# Replacements in a nanobody against a Sphingobacterium PARP-type domain

The surface the binder covers lies on a PARP-type domain-containing protein from Sphingobacterium. It takes in the N-terminal segment, several strands, a helix and the loop that follows it. The binder is a 126-residue nanobody. All structures and binding effects described here come from computation, not from laboratory measurement.

Target sequence: MTQMLSSKTLTAKKSHRCDFCGMPIDIGEQYNRSFNVGDSAFTWKSHIHCDKIVEKIIDWDDLDDGGCSSDDFWTHVAVEWEKINNKSSTGQSYRQMLDEVRKHHNI

Starting binder: EVQLQASGGGLVQAGGSLRLSCAASGRISGLYVLAWFRQAPGKEREFVTAILPLLAGTSYTDSVKGRFTISRDNAKNTVYLEMNSLKPEDTAVYYCATGRFTGDTTVLLPSDLDYWGQGTQVTVSS

Structure prediction before any mutation:
Amino acid sequence: MTQMLSSKTLTAKKSHRCDFCGMPIDIGEQYNRSFNVGDSAFTWKSHIHCDKIVEKIIDWDDLDDGGCSSDDFWTHVAVEWEKINNKSSTGQSYRQMLDEVRKHHNI
Amino acid sequence: EVQLQASGGGLVQAGGSLRLSCAASGRISGLYVLAWFRQAPGKEREFVTAILPLLAGTSYTDSVKGRFTISRDNAKNTVYLEMNSLKPEDTAVYYCATGRFTGDTTVLLPSDLDYWGQGTQVTVSS
Repeated sequence: MTQMLSSKTLTAKKSHRCDFCGMPIDIGEQYNRSFNVGDSAFTWKSHIHCDKIVEKIIDWDDLDDGGCSSDDFWTHVAVEWEKINNKSSTGQSYRQMLDEVRKHHNI
Repeated sequence: EVQLQASGGGLVQAGGSLRLSCAASGRISGLYVLAWFRQAPGKEREFVTAILPLLAGTSYTDSVKGRFTISRDNAKNTVYLEMNSLKPEDTAVYYCATGRFTGDTTVLLPSDLDYWGQGTQVTVSS
């Protein structure tokens, strides 16, 4: 059985975790929920800002089979952070890198 | 701006095979759906298959499942539609399309996608 992706923007009624960055989606925050039912049903919840980062800095042809994972997200955030700051991301805080990439892109 | 170019159509006898190509130029976001649609004479454009974002894999309309395969070649920035066991009812103009989808995709509609290639004609003779 094959099912297409269902994607909606919702307001969180409880705390969720973003499947891109792993950080909380707080109660009252708008987020995107995508639902897929096929061989293995799953839900993908993401911050609006994380979706915008993917749209801004991650191209379709940069991804391996199966689309954009959390690992792909962080790899590209780190590369973008390094470009912005002209230095290695080794040892940098994930939250700080995400915040700085967001600020740079006005997201 | 992204441009799509579909090719590979032609005339084939029932039971035959064709491979369609959709070459992309420009930037396609990692959150985009990449899909094939078709339009038979006198009918509306209908969904055939898609590569879905967010690790969702691929989707096929029931009438082509098991006969058609969507795939991609990232080095060439190209999506393929491999069509096997073709039937006269597969006769249509085939279109590739892409876009960010934020609605319900249990029925993917042409209005859900922003960028479209020119169609390529597939004709299956009985």

Residues are numbered sequentially along each chain, not by an antibody scheme. Each mutant is made from the running best and compared with it. The first running best is the starting binder, which cannot be placed reliably on the target.

## 1. Mutant A56G, P110L

Carrying A56G and P110L, the nanobody is predicted to be a weaker binder than the running best. Both replacements allow more backbone motion, in CDR2 and CDR3 respectively. Neither design has a dependable binding mode, so contacts cannot explain the drop.

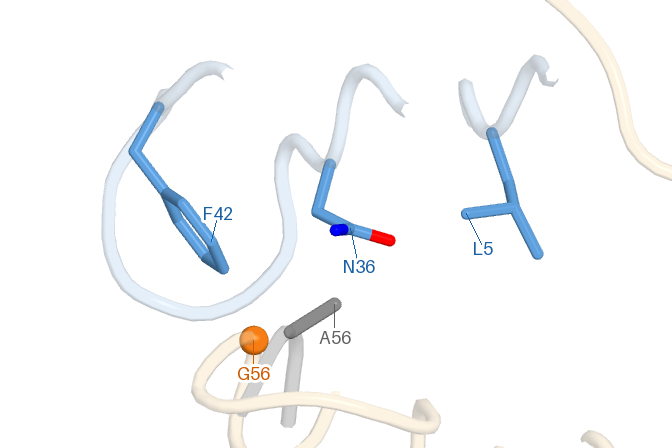
A56G near target Leu5, Asn36 and Phe42, with the old side chain gray, the new one orange and target residues blue. These views use one predicted model apiece and draw its polar contacts as dashes; the text goes by what most predictions agree on, which may be fewer bonds.

## 2. Mutant L108Y

The L108Y variant's affinity for the target is estimated to be lower than that of the running best. A larger aromatic side chain replaces a CDR3 leucine, but the complex remains too uncertain to show what it touches.

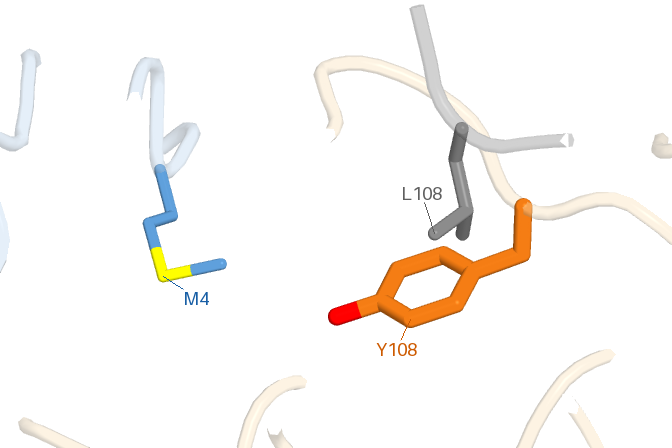
L108Y with target Met4.

## 3. Mutant G103L

Following G103L, predicted affinity decreases relative to the running best. Leucine adds bulk and restricts the CDR3 backbone. Either could be a cost, although no reliable contacts are available to tell.

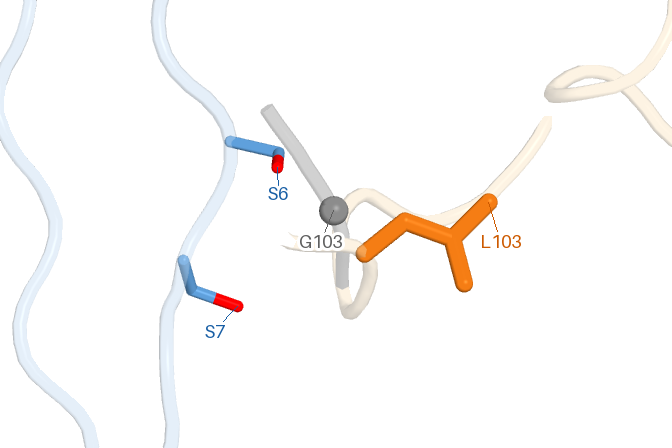
G103L with target Ser6 and Ser7.

## 4. Mutant G30I, L34M, L108K

For G30I, L34M and L108K together, the computed verdict is a loss. CDR1 receives a branched side chain and a flexible methionine, and CDR3 a positive charge. The binder's placement stays unresolved, and no single replacement can be blamed.

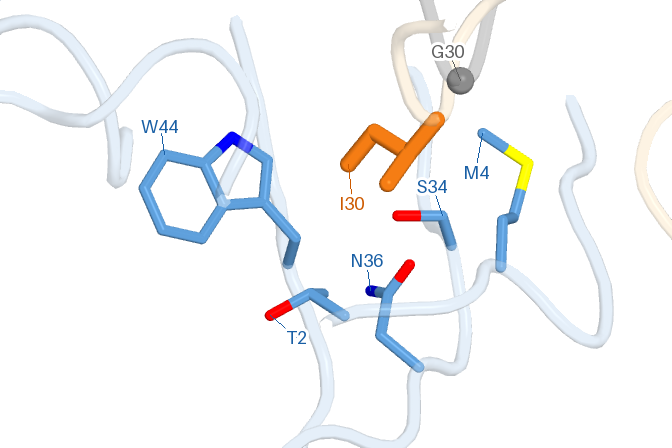
G30I with target Thr2, Met4, Ser34, Asn36 and Trp44, the old binder superposed on the new pose.

## 5. Mutant L108V

Modelled affinity after L108V stands below that of the running best. A smaller hydrophobic residue at this CDR3 position helps no more than the larger tyrosine did. There is again no trustworthy interface to interpret.

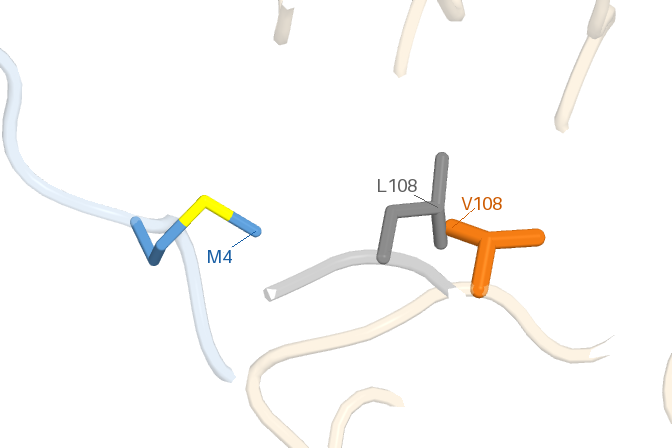
L108V with target Met4.

## 6. Mutant G30N, L108V

With G30N and L108V, the nanobody is predicted to be a weaker binder than the running best. A polar amide in CDR1 does not rescue the valine replacement, which is already unfavorable alone. The binding mode is still undefined.

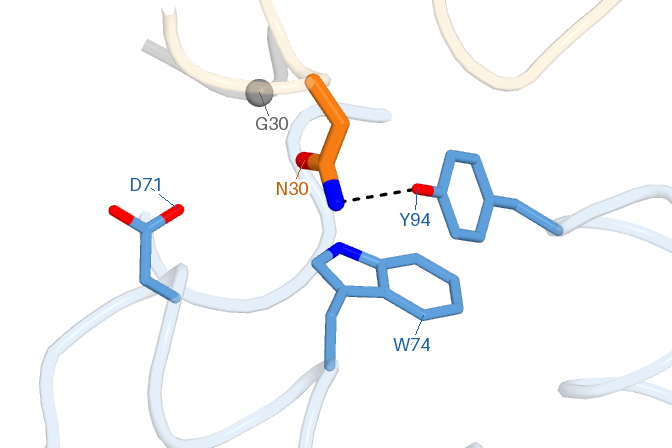
G30N with target Asp71, Trp74 and Tyr94, the old binder superposed on the new pose.

## 7. Mutant I28R, G30W, G103F

The variant combining I28R, G30W and G103F has a lower estimated affinity than the running best. It adds a charge and an indole to CDR1 and a phenyl ring to CDR3. These large side chains produce no settled complex, and their effects cannot be separated.

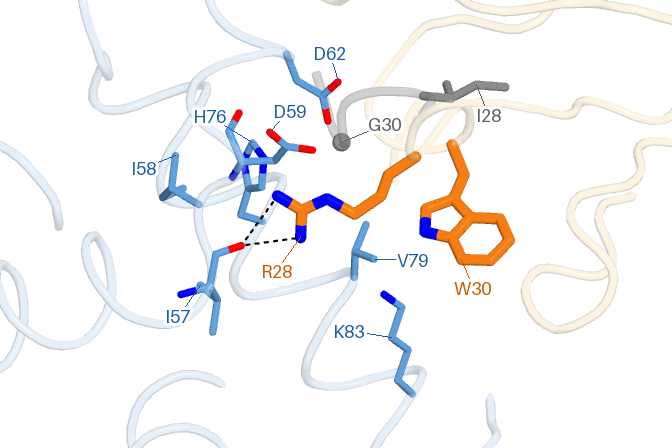
G30W and I28R with target Ile57, Ile58, Asp59, Asp62, His76, Val79 and Lys83, the old binder superposed on the new pose.

## 8. Mutant I28W, L55F, S59R

Following I28W, L55F and S59R, computed affinity falls relative to the running best. Aromatic rings replace aliphatic groups in CDR1 and CDR2, and a long cation replaces a CDR2 serine. The predicted orientation is too doubtful to suggest a cause.

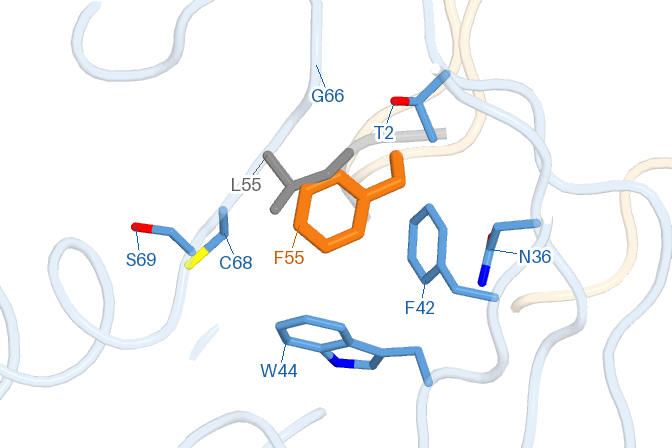
L55F with target Thr2, Asn36, Phe42, Trp44, Gly66, Cys68 and Ser69.

## 9. Mutant D104I, L108M

For D104I with L108M, the predicted result is a loss. CDR3 gives up a negative charge and becomes more hydrophobic, yet finds no well-defined seat on the target.

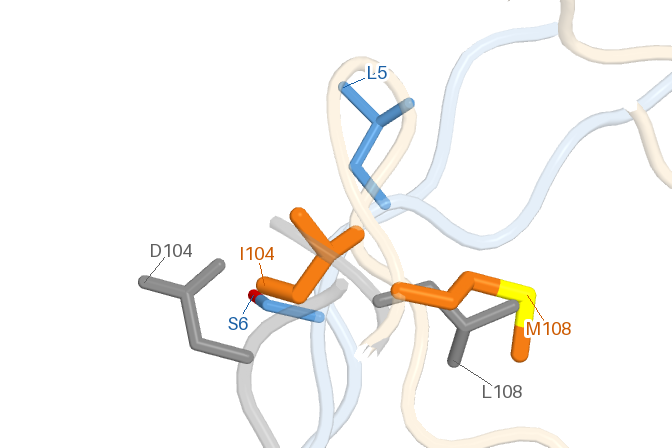
D104I and L108M with target Leu5 and Ser6, the old binder superposed on the new pose.

## 10. Mutant L52P, A56G, F101W

Expected affinity after L52P, A56G and F101W stands below that of the running best. Proline and glycine alter the backbone preferences of CDR2, while tryptophan enlarges a CDR3 ring. No credible interface emerges, and the starting binder remains the running best.

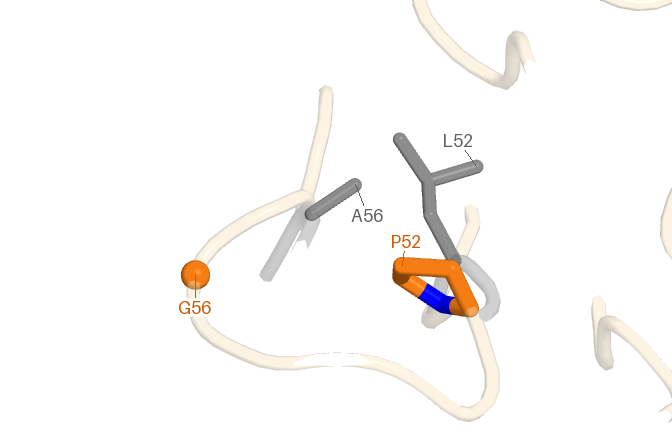
L52P and A56G, the old binder superposed on the new pose, with no target residue near enough to draw.

## 11. Mutant G30A, S59L, L108N

Carrying G30A, S59L and L108N, the nanobody is predicted to be a much stronger binder than the running best. A well-defined complex now appears. Ala30 in CDR1 rests against target Ile58, and their backbones form a hydrogen bond. Leu59 in CDR2 lies against target Gln3. Asn108 in CDR3 hydrogen-bonds to the backbone of target Gln3 and touches target Met4.

Alanine may steady CDR1 while staying small enough for a close backbone approach, which would fit the poorer mutants bearing Ile, Asn or Trp there. The amide of Asn108 offers hydrogen bonding that leucine cannot. No replacement is isolated, however, so the credit is shared. All three are carried forward.

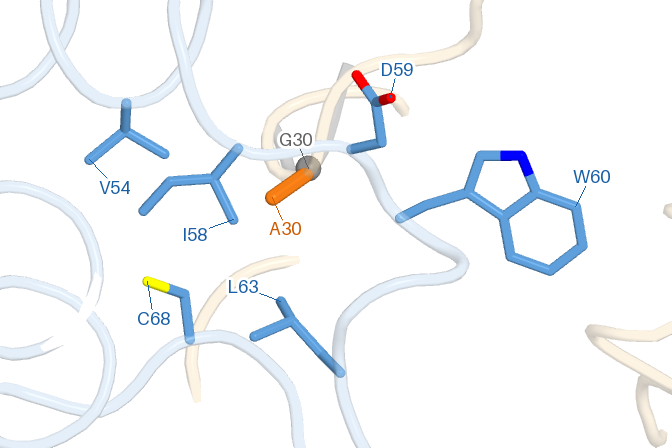
G30A with target Val54, Ile58, Asp59, Trp60, Leu63 and Cys68.

## 12. Mutant L55Q, L59H, G103N

The affinity of the L55Q, L59H and G103N variant is estimated to be close to that of the running best. In CDR2, Gln55 keeps leucine's contacts with target Trp44 and Ser69, and hydrogen-bonds to the backbone of target Gly67 where leucine only packed. His59 leaves target Gln3 for Leu5, Asn36 and Phe42. In CDR3, the backbone hydrogen bond from Gly103 to target Ser7 is lost, and Asn103 only grazes target Ser7, Thr9 and Asn32.

Elsewhere, binder Leu31 reaches target Phe20, binder Phe47 meets target Leu5, and the backbone of binder Tyr32 bonds to target Trp60. Gains and losses may cancel. The replacements are not kept.

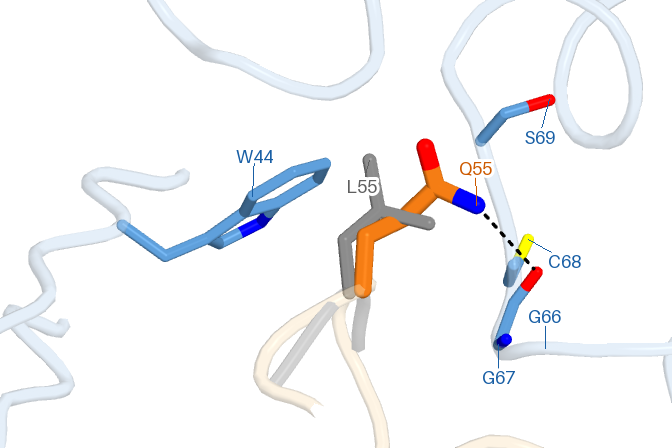
L55Q with target Trp44, Gly66, Gly67, Cys68 and Ser69.

## 13. Mutant L34Y

Following L34Y, predicted affinity decreases sharply relative to the running best. Leu34 in CDR1 sits against target Trp60, and with tyrosine the complex is no longer reliably defined. The larger, rigid ring probably fits poorly beside the indole or disturbs the nanobody's own packing.

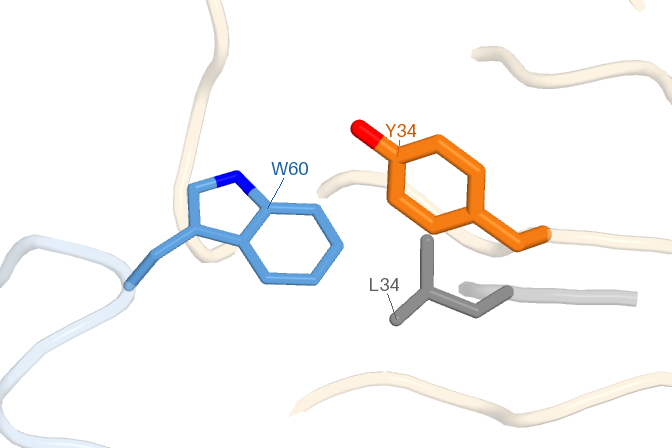
L34Y with target Trp60.

## 14. Mutant L34D

For L34D, the computed verdict is a large loss. Aspartate puts a short, charged side chain where leucine meets target Trp60, and the binding mode again becomes uncertain. Together with the tyrosine result, this suggests that the position needs both hydrophobic character and a shape like leucine's.

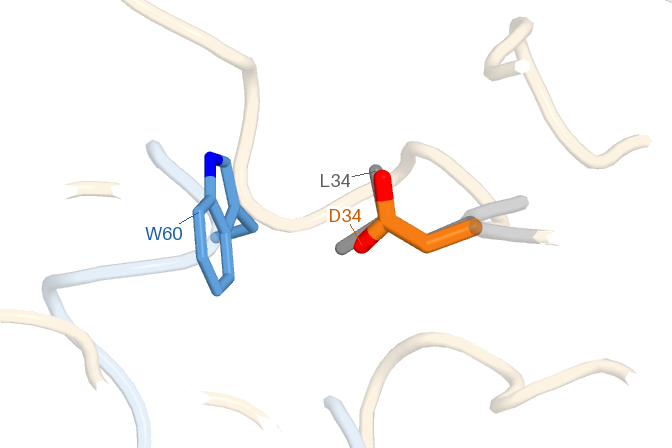
L34D with target Trp60, the variant superposed on the earlier design's pose.

## 15. Mutant I28L

Modelled affinity after I28L stands far above that of the running best. Both residues at this CDR1 position pack against target Trp60 and form a backbone-to-backbone hydrogen bond with it, so their own contacts do not explain the gain.

The differences lie around them. Binder Ala30 now touches target Leu63, binder Leu31 touches target Glu55, and the backbone of binder Tyr32 bonds to target Trp60. In CDR2, Leu54 loses target Trp44, and Leu55 loses target Gly67 and Ser69. Moving the side-chain branch away from the backbone may let CDR1 settle better against the helix and loop. I28L is carried forward.

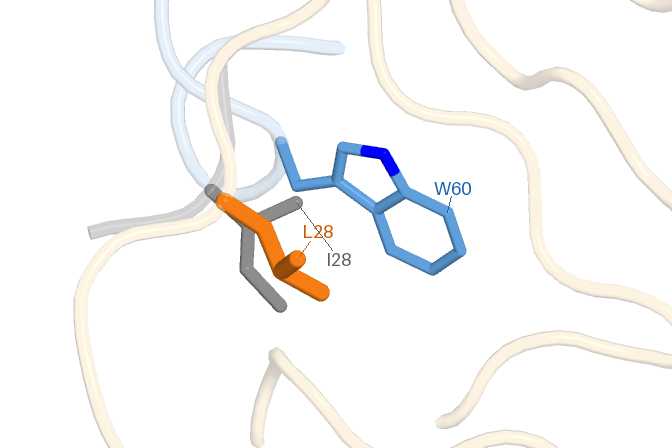
I28L with target Trp60.

## 16. Mutant S111E

Carrying S111E, the nanobody is expected to bind about as well as the running best. Neither serine nor glutamate at this CDR3 position makes a lasting contact with the target, so the added charge appears to have no partner there. Ser111 is retained.

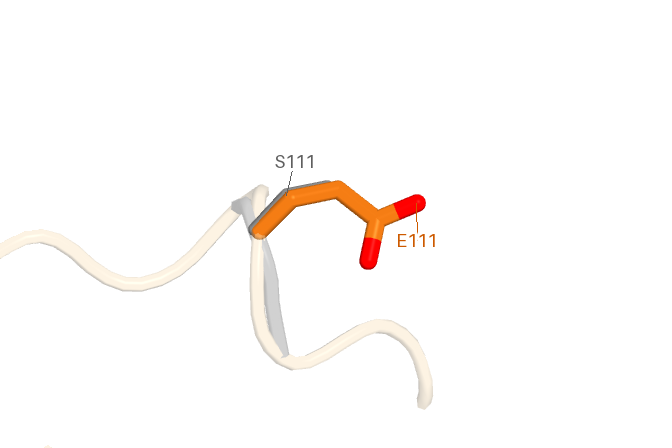
S111E, with no target residue near enough to draw.

## 17. Mutant L52N, L59S

The L52N and L59S variant's affinity is estimated to be higher than that of the running best. Both positions lie in CDR2. Asn52 touches target Leu5, as leucine did. Ser59, the starting residue restored, trades leucine's packing against target Gln3, Met4 and Leu5 for a hydrogen bond to the Gln3 backbone.

Binder Leu54 gains contact with target Leu63, the backbone of binder Thr58 bonds to target Ser40, and framework Asp62 bonds to the backbone of target Met1. Against this, the salt bridge from binder Lys65 to target Asp39 disappears. So do the hydrogen bonds from binder Arg72 to the target Asp64 backbone and from the binder Thr102 backbone to target Ser7.

Smaller polar residues may suit the exposed backbone of the target's N-terminal segment, although the two contributions cannot be separated. Both replacements are carried forward.

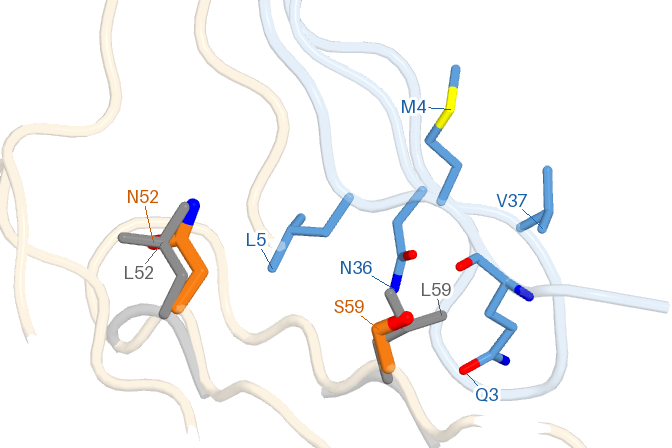
L59S and L52N with target Gln3, Met4, Leu5, Asn36 and Val37.

## 18. Mutant P53R, F101P

Following P53R and F101P, computed affinity drops steeply relative to the running best. Pro53 in CDR2 packs against target Trp60, while Phe101 in CDR3 covers target Leu5, Ser6, Ser7 and Ser34. The mutant has no dependable placement. Arginine brings length and charge to a nonpolar contact, and proline removes a broad ring and constrains CDR3. Either could account for the loss.

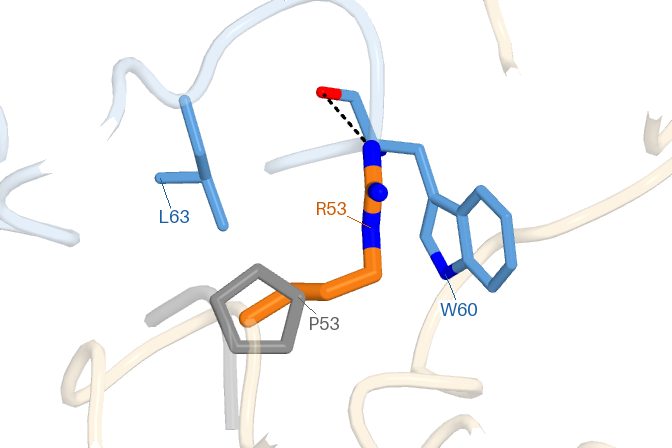
P53R with target Trp60 and Leu63.

## The resulting design

The overall best is mutant 17, which is predicted to bind far better than the starting nanobody and has a well-defined modelled interface. Its net replacements are I28L, G30A, L52N and L108N. Asn108 no longer appears among its target contacts.

Final binder: EVQLQASGGGLVQAGGSLRLSCAASGRLSALYVLAWFRQAPGKEREFVTAINPLLAGTSYTDSVKGRFTISRDNAKNTVYLEMNSLKPEDTAVYYCATGRFTGDTTVNLPSDLDYWGQGTQVTVSS

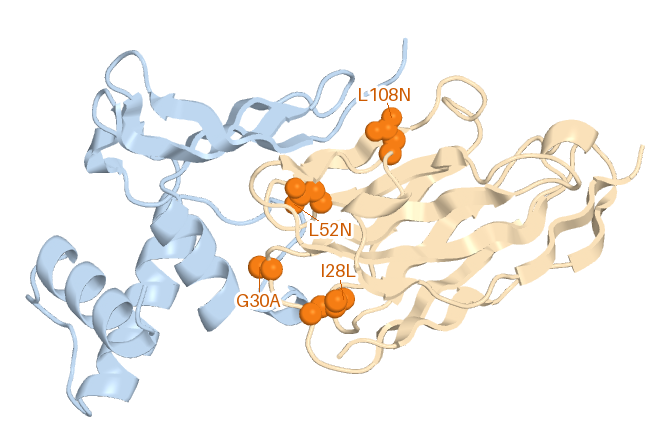
The whole final complex, with the target pale blue, the binder pale orange and side chains that differ from the start as orange spheres.

## What the target asks of a binder

The predictions favor a close, largely nonpolar fit around target Trp60, supplied by binder Leu28, Leu34, Pro53 and framework Val79, with Arg72 alongside. Leucine is preferred at 28 and 34, and a small alanine at 30 accompanies backbone pairing with target Ile58. Binder Leu54 and Leu55 extend the hydrophobic contact to target Phe20, Val54, Leu63, Phe42 and Trp44. Positive charges have acidic partners nearby: binder Arg27 pairs with target Asp59, and Arg100 with Glu55, though neither arginine is tested by replacement.

Along the target's N-terminal segment and first strand, the models favor hydrogen bonds involving the backbone. Binder Asp104 and Thr105 pair with target Ser7 and Val107 with target Leu5, while Gly103 bonds to Ser7 and Phe101 supplies a flat packing surface. Small polar residues at binder positions 52 and 59 are favored as a pair.

The predictions argue against tyrosine or aspartate at 34 and against changing Pro53 and Phe101 together to arginine and proline. Bulky residues at 30 also appear unpromising, on weaker evidence from combined mutants, and a negative charge at 111 brings no expected benefit.